# Side-chain edits in a minibinder against ribosomal protein L17

The target is the bacterial 50S ribosomal protein L17.

Target sequence: MNHLGRSRKFSRVKKQRVALLKTLLGSFIMREKITTTEAKAKEIKPMVDKIITKVKKVSKDETKKVAVLRDLRKGLPLIAVKKLSGEFAQKFDGRESGYTRIIKMGQRKSDGAAMAVIEFV

Starting binder sequence: SKEKYEEGLKKYPDSVLLNISYIKYLFVNGLKKELEEFIENSLKNNDTIEIAEQFLENSEKFTKEELYLLYEFMPKDIRIIFYEGIEYLQ

Modelled complex:
């Protein structure tokens, strides 16, 4: 029974991963600084940089902005999309790239995982 | 038993799995006041994003009710975010 299909197992794992990334990205956008594993911080850093670039690119074109935010909603919680729709992205008007940085924090005692802080610059 | 969980958490206070297991124990045994106090103290001393990550990564080990219980005790700024994560899994 547990071998009913690879797609069923991969669908559950994919859903867990999507939920995790959505939560991490949303929490980071709302808090602007979070602690997580170094692996997770490295994974979300390029995703966040792309999100900021997309929102900046369409900041003065309301029709394109709505379409971009609608697309971003697929991978982000609503409250984070709402923050991106406001003045938050304007903080980065003078910057072309590199909106986030990762600061290594050593190992978590319980399991030895390499930890990091990711924050907006 | 409660004493064994408390002993484990004394030794490994940052163990997310022990924190989650103790929360489940308190919930199952109807120890609501103790559960509220424990979660509030954990939120002061631990990163709730890390706890949410562990719940989502191990979601098959928990009931729907247990996942929504943690939602109720999340800080306001991330509560709705975690809720959306749980809803996506459903």
């Amino acid at each position: 029974m547990n071998h009913l299909g690879r797609s069923r197992k991969f669908s559950r794992v994919k859903k867990q991963r999507v939920a995790l990334l959505k939560t991490l990205l949303g929490s980071f956008i709302m808090r602007e600084k979070i602690t997580t594993t170094e692996a997770k911080a490295k994974e979300i850093k390029p995703m966040v940089d792309k999100i900021i670039t997309k929102v900046k690119k369409v900041s003065k074109d309301e029709t394109k902005k709505v379409a971009v935010l609608r697309d971003l909603r697929k991978g982000l919680p609503l409250i984070a999309v709402k923050k991106l729709s406001g003045e938050f992205a304007q903080k980065f008007d003078g910057r072309e790239s590199g909106y986030t940085r990762i600061i290594k924090m050593g190992q978590r005692k319980s399991d030895g995982a390499a930890m990091a802080v990711i924050e907006f610059v | 038993s409660k004493e064994k969980y408390e002993e484990g958490l004394k030794k490994y206070p940052d163990s997310v799995l022990l924190n989650i297991s103790y929360i489940k124990y308190l919930f199952v045994n109807g120890l609501k006041k103790e559960l509220e106090e424990f979660i509030e103290n954990s939120l002061k001393n631990n990163d709730t994003i890390e706890i949410a990550e562990q719940f989502l990564e191990n979601s098959e080990k928990f009931t729907k009710e247990e996942l929504y219980l943690l939602y109720e005790f999340m800080p306001k700024d991330i509560r709705i975010i975690f809720y959306e994560g749980i809803e996506y899994l459903q």

All structures and all gains or losses in binding described here are computational predictions, and none has been checked by experiment.

## The Arg31 and Gln16 ends of the interface

The first round puts serine in place of the binder's Thr48, on helix 4, and the variant ranks higher than the starting design. The threonine only grazes the target's Arg31, whereas the serine forms a hydrogen bond with it, and the neighbouring binder residue Asp47 gains a salt bridge to the same arginine. Both side chains carry a hydroxyl, so shedding the methyl group may simply let these polar groups settle more comfortably around the arginine. Ser48 is carried forward.

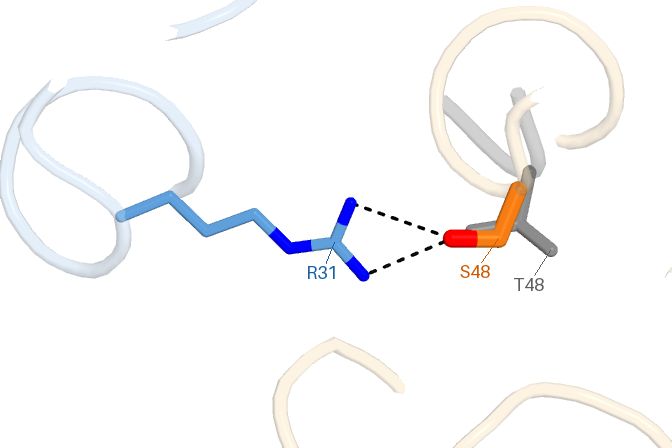
Serine in place of Thr48 beside the target's Arg31, with the old side chain in gray, the new one in orange and target residues in blue. Each close-up shows one of several predicted models, with close polar atoms joined by dashes; the text goes by what most predictions agree on, which may be fewer bonds.

With leucine in place of Glu60, further along helix 4, the design ranks lower than the best design so far. The glutamate lies against the target's Arg12, forms a salt bridge with it and hydrogen-bonds to Gln16. Leucine can only rest against Gln16. A hydrocarbon side chain offers nothing to the charged and polar groups here, which probably explains the drop, and Glu60 stays.

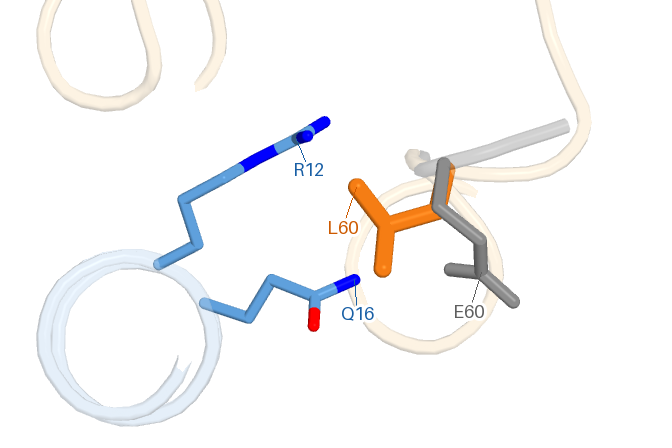
Leucine in place of Glu60, with the target's Arg12 and Gln16.

The third round introduces glutamate in place of both Ile78 and Tyr88, and the result ranks higher. In the loop before binder helix 6, Ile78 hardly reaches the target's Ser27 and Arg31, while Glu78 forms a salt bridge with Arg31. On helix 6, Glu88 keeps the tyrosine's packing against the target's Val18 and Ala19, gives up Lys15, and pairs with Lys22.

Elsewhere, the binder's Phe82 comes to rest on the target's Thr23, while its Asp77 loses a salt bridge to Arg31, Asp14 a backbone hydrogen bond to Ser110, and Glu57 its contact with Leu20. Added negative charge plausibly suits this basic surface, although the gain cannot be assigned to either edit alone. Both are kept.

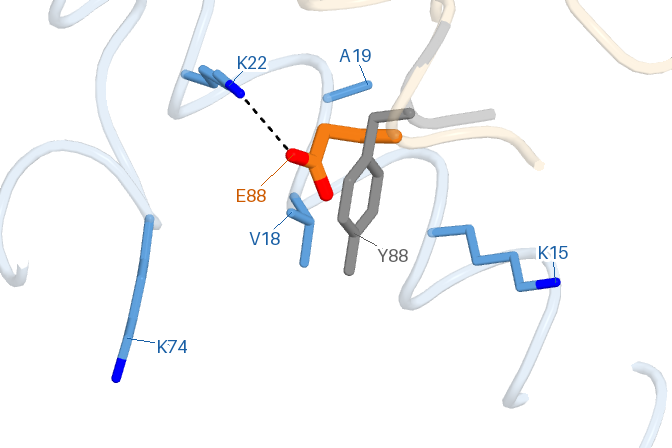
Glutamate in place of Tyr88, with the target's Lys15, Val18, Ala19, Lys22 and Lys74.

Aspartate in place of Glu78, together with valine in place of Ile80, leaves the ranking about level. The shorter acid still pairs with the target's Arg31, and the smaller branched side chain still lies against its Ile79. Exact length seems to matter little at these positions, and neither edit is adopted.

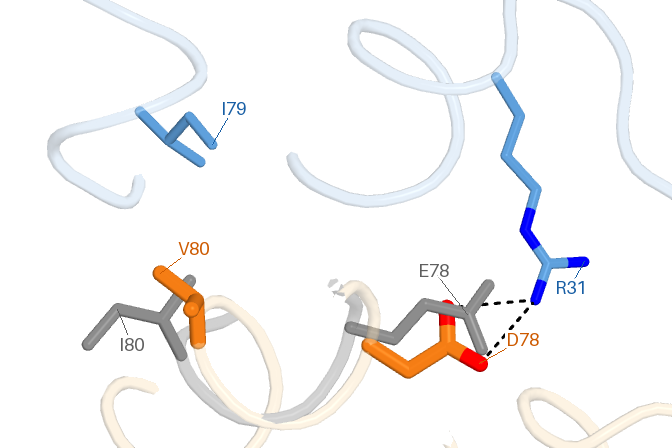
Aspartate in place of Glu78 and valine in place of Ile80, with the target's Arg31 and Ile79.

## The faces of binder helices 4 and 6

The fifth round combines phenylalanine in place of Glu57 with methionine in place of Glu84, and the variant ranks far lower. No reliable bound arrangement is predicted, so only the original contacts can be read. Glu57 forms a salt bridge with the target's Lys40. Glu84 pairs with the target's Lys22 and Arg73, lies against Pro77 and hydrogen-bonds to the backbone of Leu78. Hydrophobic replacements cannot supply these charge pairs or the hydrogen bond, a likely cause of the fall, though the share of each edit is unknown. Both glutamates remain.

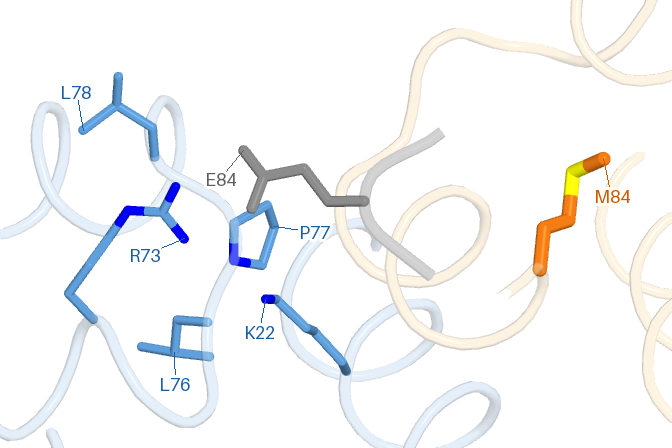
Methionine in place of Glu84, with the variant overlaid on the earlier design's pose beside the target's Lys22, Arg73, Leu76, Pro77 and Leu78.

A variant with phenylalanine in place of Leu56 and valine in place of Leu89 ranks lower and is set aside. Leu56, on helix 4, fits against the target's Ala19, Leu20 and Thr23, and the ring loses Leu20. Leu89, at the end of helix 6, covers the target's Gln16 and Ala19, and the shorter valine reaches only Gln16. The binder also loses the salt bridge from Glu50 to the target's Arg108 and the contact of Ile81 with Gly26. Both edits preserve hydrophobicity, which points to shape as the difficulty.

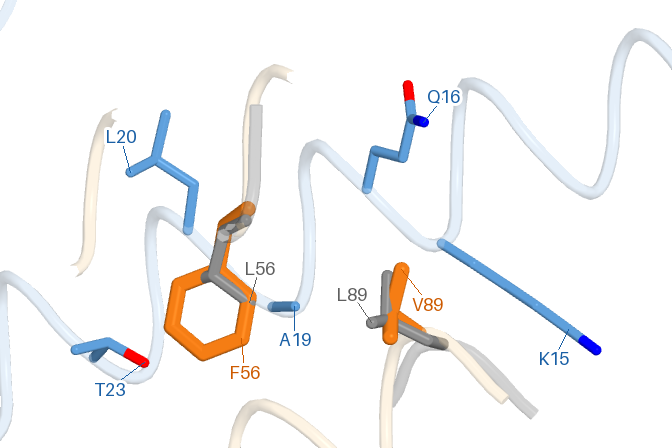
Phenylalanine in place of Leu56 and valine in place of Leu89, with the target's Lys15, Gln16, Ala19, Leu20 and Thr23.

Lysine in place of Glu53 and arginine in place of Glu57 give a design that ranks far lower, with no dependable model of the complex. Both original glutamates pair with the target's Lys40. Glu53 also lays its carbon chain against the target's Leu20 and Leu24 and hydrogen-bonds to Thr36. Reversing both charges would be expected to turn attraction to Lys40 into repulsion, and the edits are discarded.

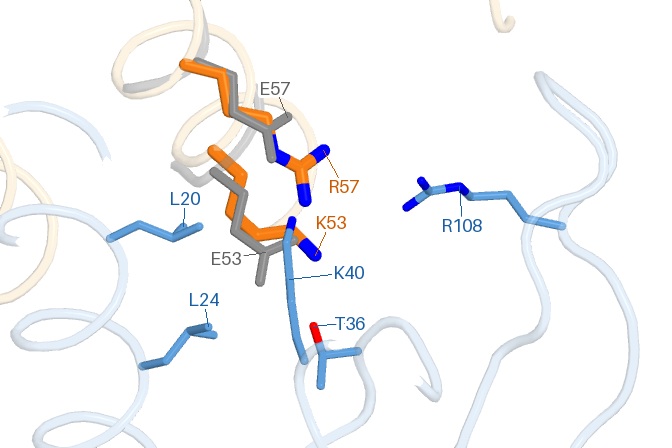
Lysine in place of Glu53 and arginine in place of Glu57, overlaid on the earlier design's pose with the target's Leu20, Leu24, Thr36, Lys40 and Arg108.

The eighth round tests threonine in place of Ser48, lysine in place of Arg79 and isoleucine in place of Leu89; together they rank lower and are dropped. The restored threonine hydrogen-bonds to the target's Arg31 this time, so that bond is not unique to serine. Binder position 79 has no lasting target contact with either residue. Ile89 keeps the target's Ala19 but loses Gln16.

The binder's Tyr12 also takes over from Asp14 against the target's Ser110, while Ile81 leaves the target's Gly26 and Phe82 its Thr23. Poorer packing along helix 6 may contribute, as may undoing the first round's edit.

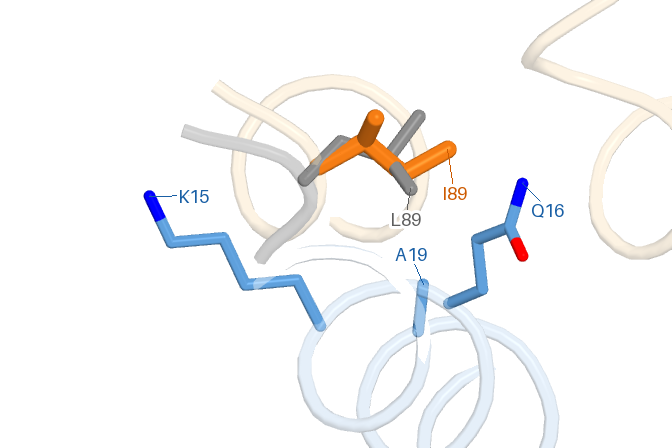
Isoleucine in place of Leu89, with the target's Lys15, Gln16 and Ala19.

With aspartate in place of Glu60, histidine in place of Ile80 and valine in place of Gly85, the design ranks far lower. Asp60 preserves the salt bridge to the target's Arg12 and the hydrogen bond to Gln16, while His80 only brushes its Ile79. Gly85, on helix 6, lies just within reach of the target's Ala19 and Thr23, and valine presses against Ala19 and Lys22.

Packing is lost elsewhere, between the binder's Ile49, Ile81 and Glu88 and the target's Ile34, Met30 and Val18, respectively. One reading is that a side chain at position 85 wedges the helices apart, but this round does not isolate it. None of the edits is retained.

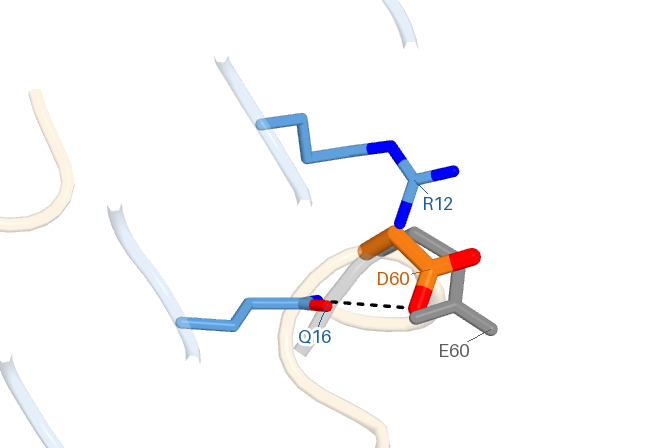
Aspartate in place of Glu60, with the target's Arg12 and Gln16.

## The Ser110 loop and the hydrophobic contacts

Glutamate in place of Asp14, in a binder loop, makes no real difference to the ranking. Either acid rests against the target's Ser110, and the extra methylene finds no new partner. Asp14 is left as it is.

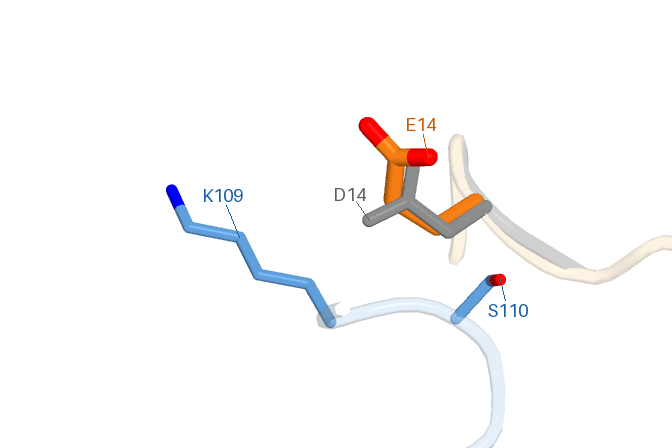
Glutamate in place of Asp14, with the target's Lys109 and Ser110.

The eleventh round returns to phenylalanine in place of Leu56, now with threonine in place of Ser59 on the same helix, and the pair ranks lower. Here the ring keeps the leucine's contacts with the target's Ala19, Leu20 and Thr23, and Thr59 retains the hydrogen bond to Gln16 while adding some packing against it. The contacts therefore do not explain the decline. Both variants with Phe56 fare worse, which casts suspicion on its bulk, but each carries another edit. Leu56 and Ser59 stay.

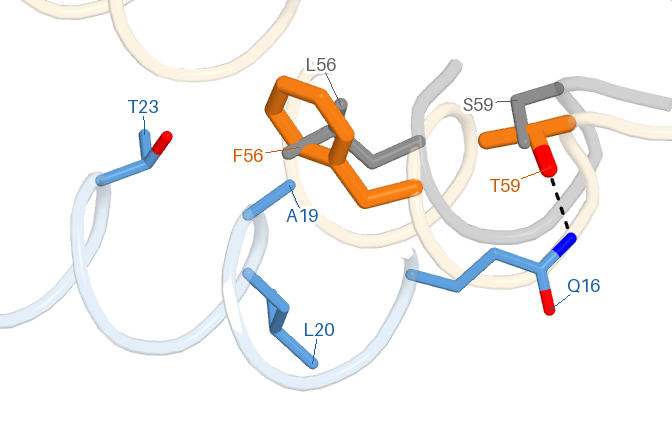
Phenylalanine in place of Leu56 and threonine in place of Ser59, with the target's Gln16, Ala19, Leu20 and Thr23.

A lower ranking follows from leucine in place of Ile81 and methionine in place of Leu89, and neither is kept. Ile81, on helix 6, sits among the target's Gly26, Met30, Pro77 and Ile79. Leucine, which branches further from the backbone, picks up Ser27 but loses Met30 and Ile79. Since Met89 still covers the target's Gln16 and Ala19, the lost hydrophobic packing at position 81 is the more visible explanation, though not a proven one.

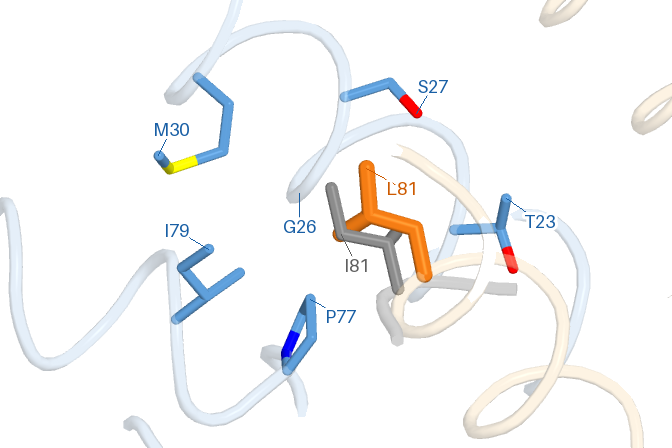
Leucine in place of Ile81, with the target's Thr23, Gly26, Ser27, Met30, Pro77 and Ile79.

With tyrosine in place of Asp14, the design ranks about the same, and the edit is not taken up. The ring extends the contact from the target's Ser110 to Lys109. As neither a longer acid nor an aromatic residue shifts the ranking, this loop appears to contribute little to predicted binding.

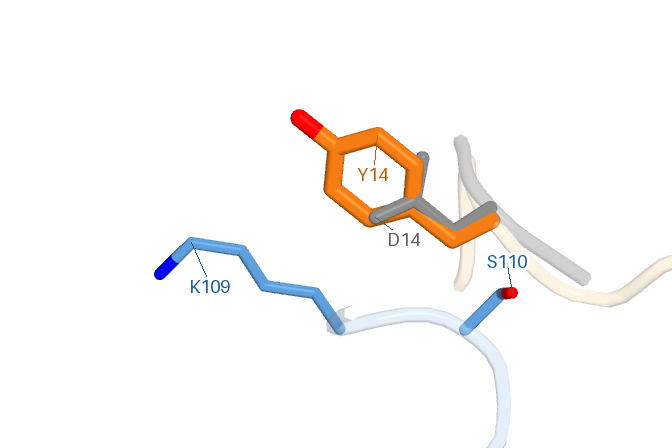
Tyrosine in place of Asp14, with the target's Lys109 and Ser110.

The fourteenth round puts threonine in place of the binder's Ile23 and leucine in place of Ile49, and the variant ranks higher. Position 23, on binder helix 2, makes no consistent target contact before or after. On helix 4, Leu49 keeps the isoleucine's packing against the target's Ser27 and Ile34 and exchanges Arg31 for Leu24. That is a more hydrophobic partner and may account for the gain, although an indirect effect of the threonine cannot be excluded. Both edits are carried forward.

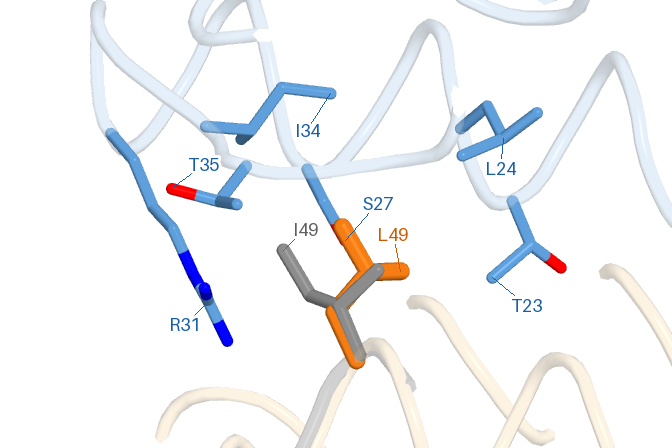
Leucine in place of Ile49, with the target's Thr23, Leu24, Ser27, Arg31, Ile34 and Thr35.

## Positions around Lys22, Leu24 and Ile79

Arginine in place of Glu88 leaves the ranking essentially unchanged. The arginine still lies against the target's Ala19 and Lys22, but it loses Val18 and brings a like charge near Lys22 where there was a salt bridge. The contacts do not explain this tolerance, which suggests that the salt bridge is dispensable and should not be assumed to drive the third round's gain. Glu88 remains.

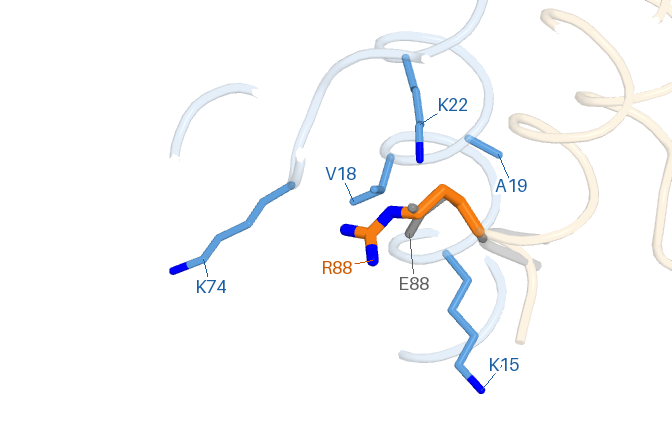
Arginine in place of Glu88, with the target's Lys15, Val18, Ala19, Lys22 and Lys74.

Tyrosine in place of Leu49, lysine in place of Glu53 and glutamine in place of Glu84 produce a variant that ranks far lower and cannot be placed on the target with confidence. Tyrosine may be too large for the leucine's site among the target's Leu24, Ser27 and Ile34. Lys53 would face the target's Lys40, and neutral Gln84 cannot form salt bridges with Lys22 and Arg73. Any of these could contribute, and all are rejected.

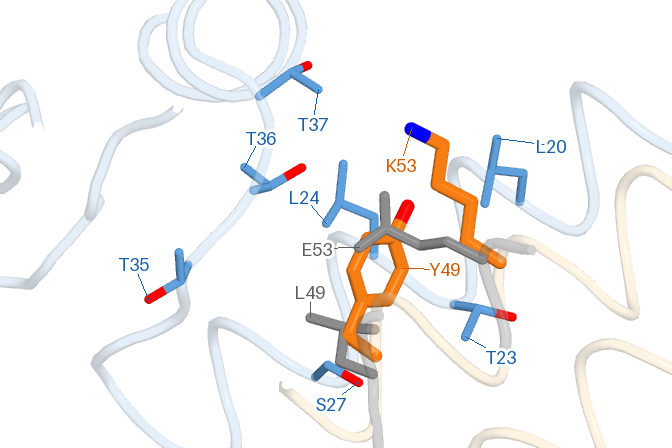
Tyrosine in place of Leu49 and lysine in place of Glu53, overlaid on the earlier design's pose with the target's Leu20, Thr23, Leu24, Ser27, Thr35, Thr36 and Thr37.

The seventeenth round brings valine in place of Leu69, lysine in place of Tyr71 and glutamate in place of Ile80, and it ranks higher than the best design so far. Positions 69 and 71, on binder helix 5, have no persistent target contact in either form. Ile80 by now only skims the target's Ile79, and Glu80 skims Leu78 and Ile79. The binder's Glu84 gains packing against Lys22, while Ile81 loses the target's Gly26 and Phe82 its Thr23. These small shifts do not clearly account for the improvement, which may be indirect. All three edits are kept.

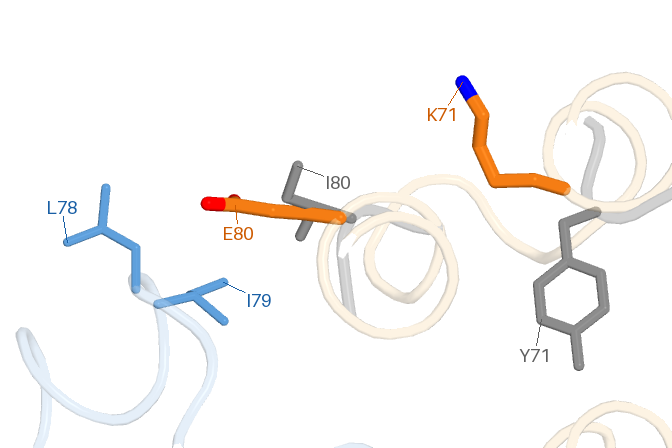
Glutamate in place of Ile80 and lysine in place of Tyr71, with the target's Leu78 and Ile79.

## What the predictions favor for L17

The design from the seventeenth round is the best overall. It ranks far higher than the starting design, and its interface is predicted with confidence.

Final binder sequence: SKEKYEEGLKKYPDSVLLNISYTKYLFVNGLKKELEEFIENSLKNNDSLEIAEQFLENSEKFTKEELYVLKEFMPKDEREIFYEGIEELQ

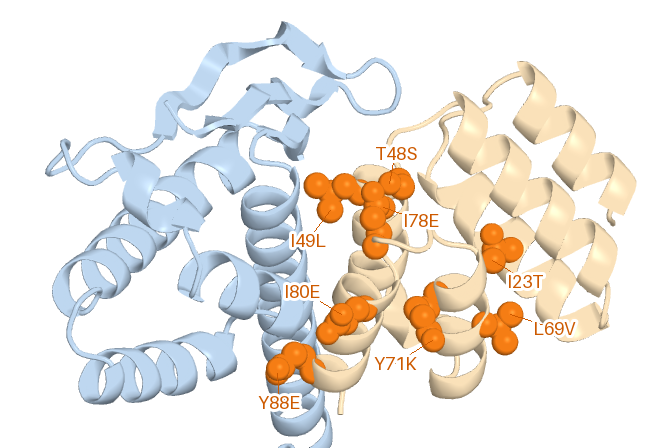
The whole final complex, with the target in pale blue, the binder in pale orange and side chains that differ from the start as orange spheres.

The predictions favor a binder whose helices 4 and 6 present acidic side chains to the target's basic residues. The binder's Glu53 and Glu57 meet Lys40, and Glu84 meets Lys22 and Arg73; every variant that replaces any of these ranks far lower, although none changes one alone. The target's Arg31 is served by Asp47, Ser48 and an acid at position 78, and its Arg108 by Glu50. Its Gln16 suits hydrogen-bonding partners, supplied by Ser59 and Glu60.

Between these polar contacts, the models prefer aliphatic side chains of particular shapes: Leu49 against the target's Leu24 and Ile34, Leu56 and Leu89 around its Ala19, and Ile81 against its Met30, Pro77 and Ile79. Binder positions 14, 80 and 88 appear more forgiving.

The predictions argue against positive charge facing the target's Lys40, the loss of the acid at binder position 84, and leucine at position 60. More tentatively, since these edits come only in combinations, they discourage aromatic rings at 49 and 56, reshaped side chains at 81 and 89, and added bulk at Gly85.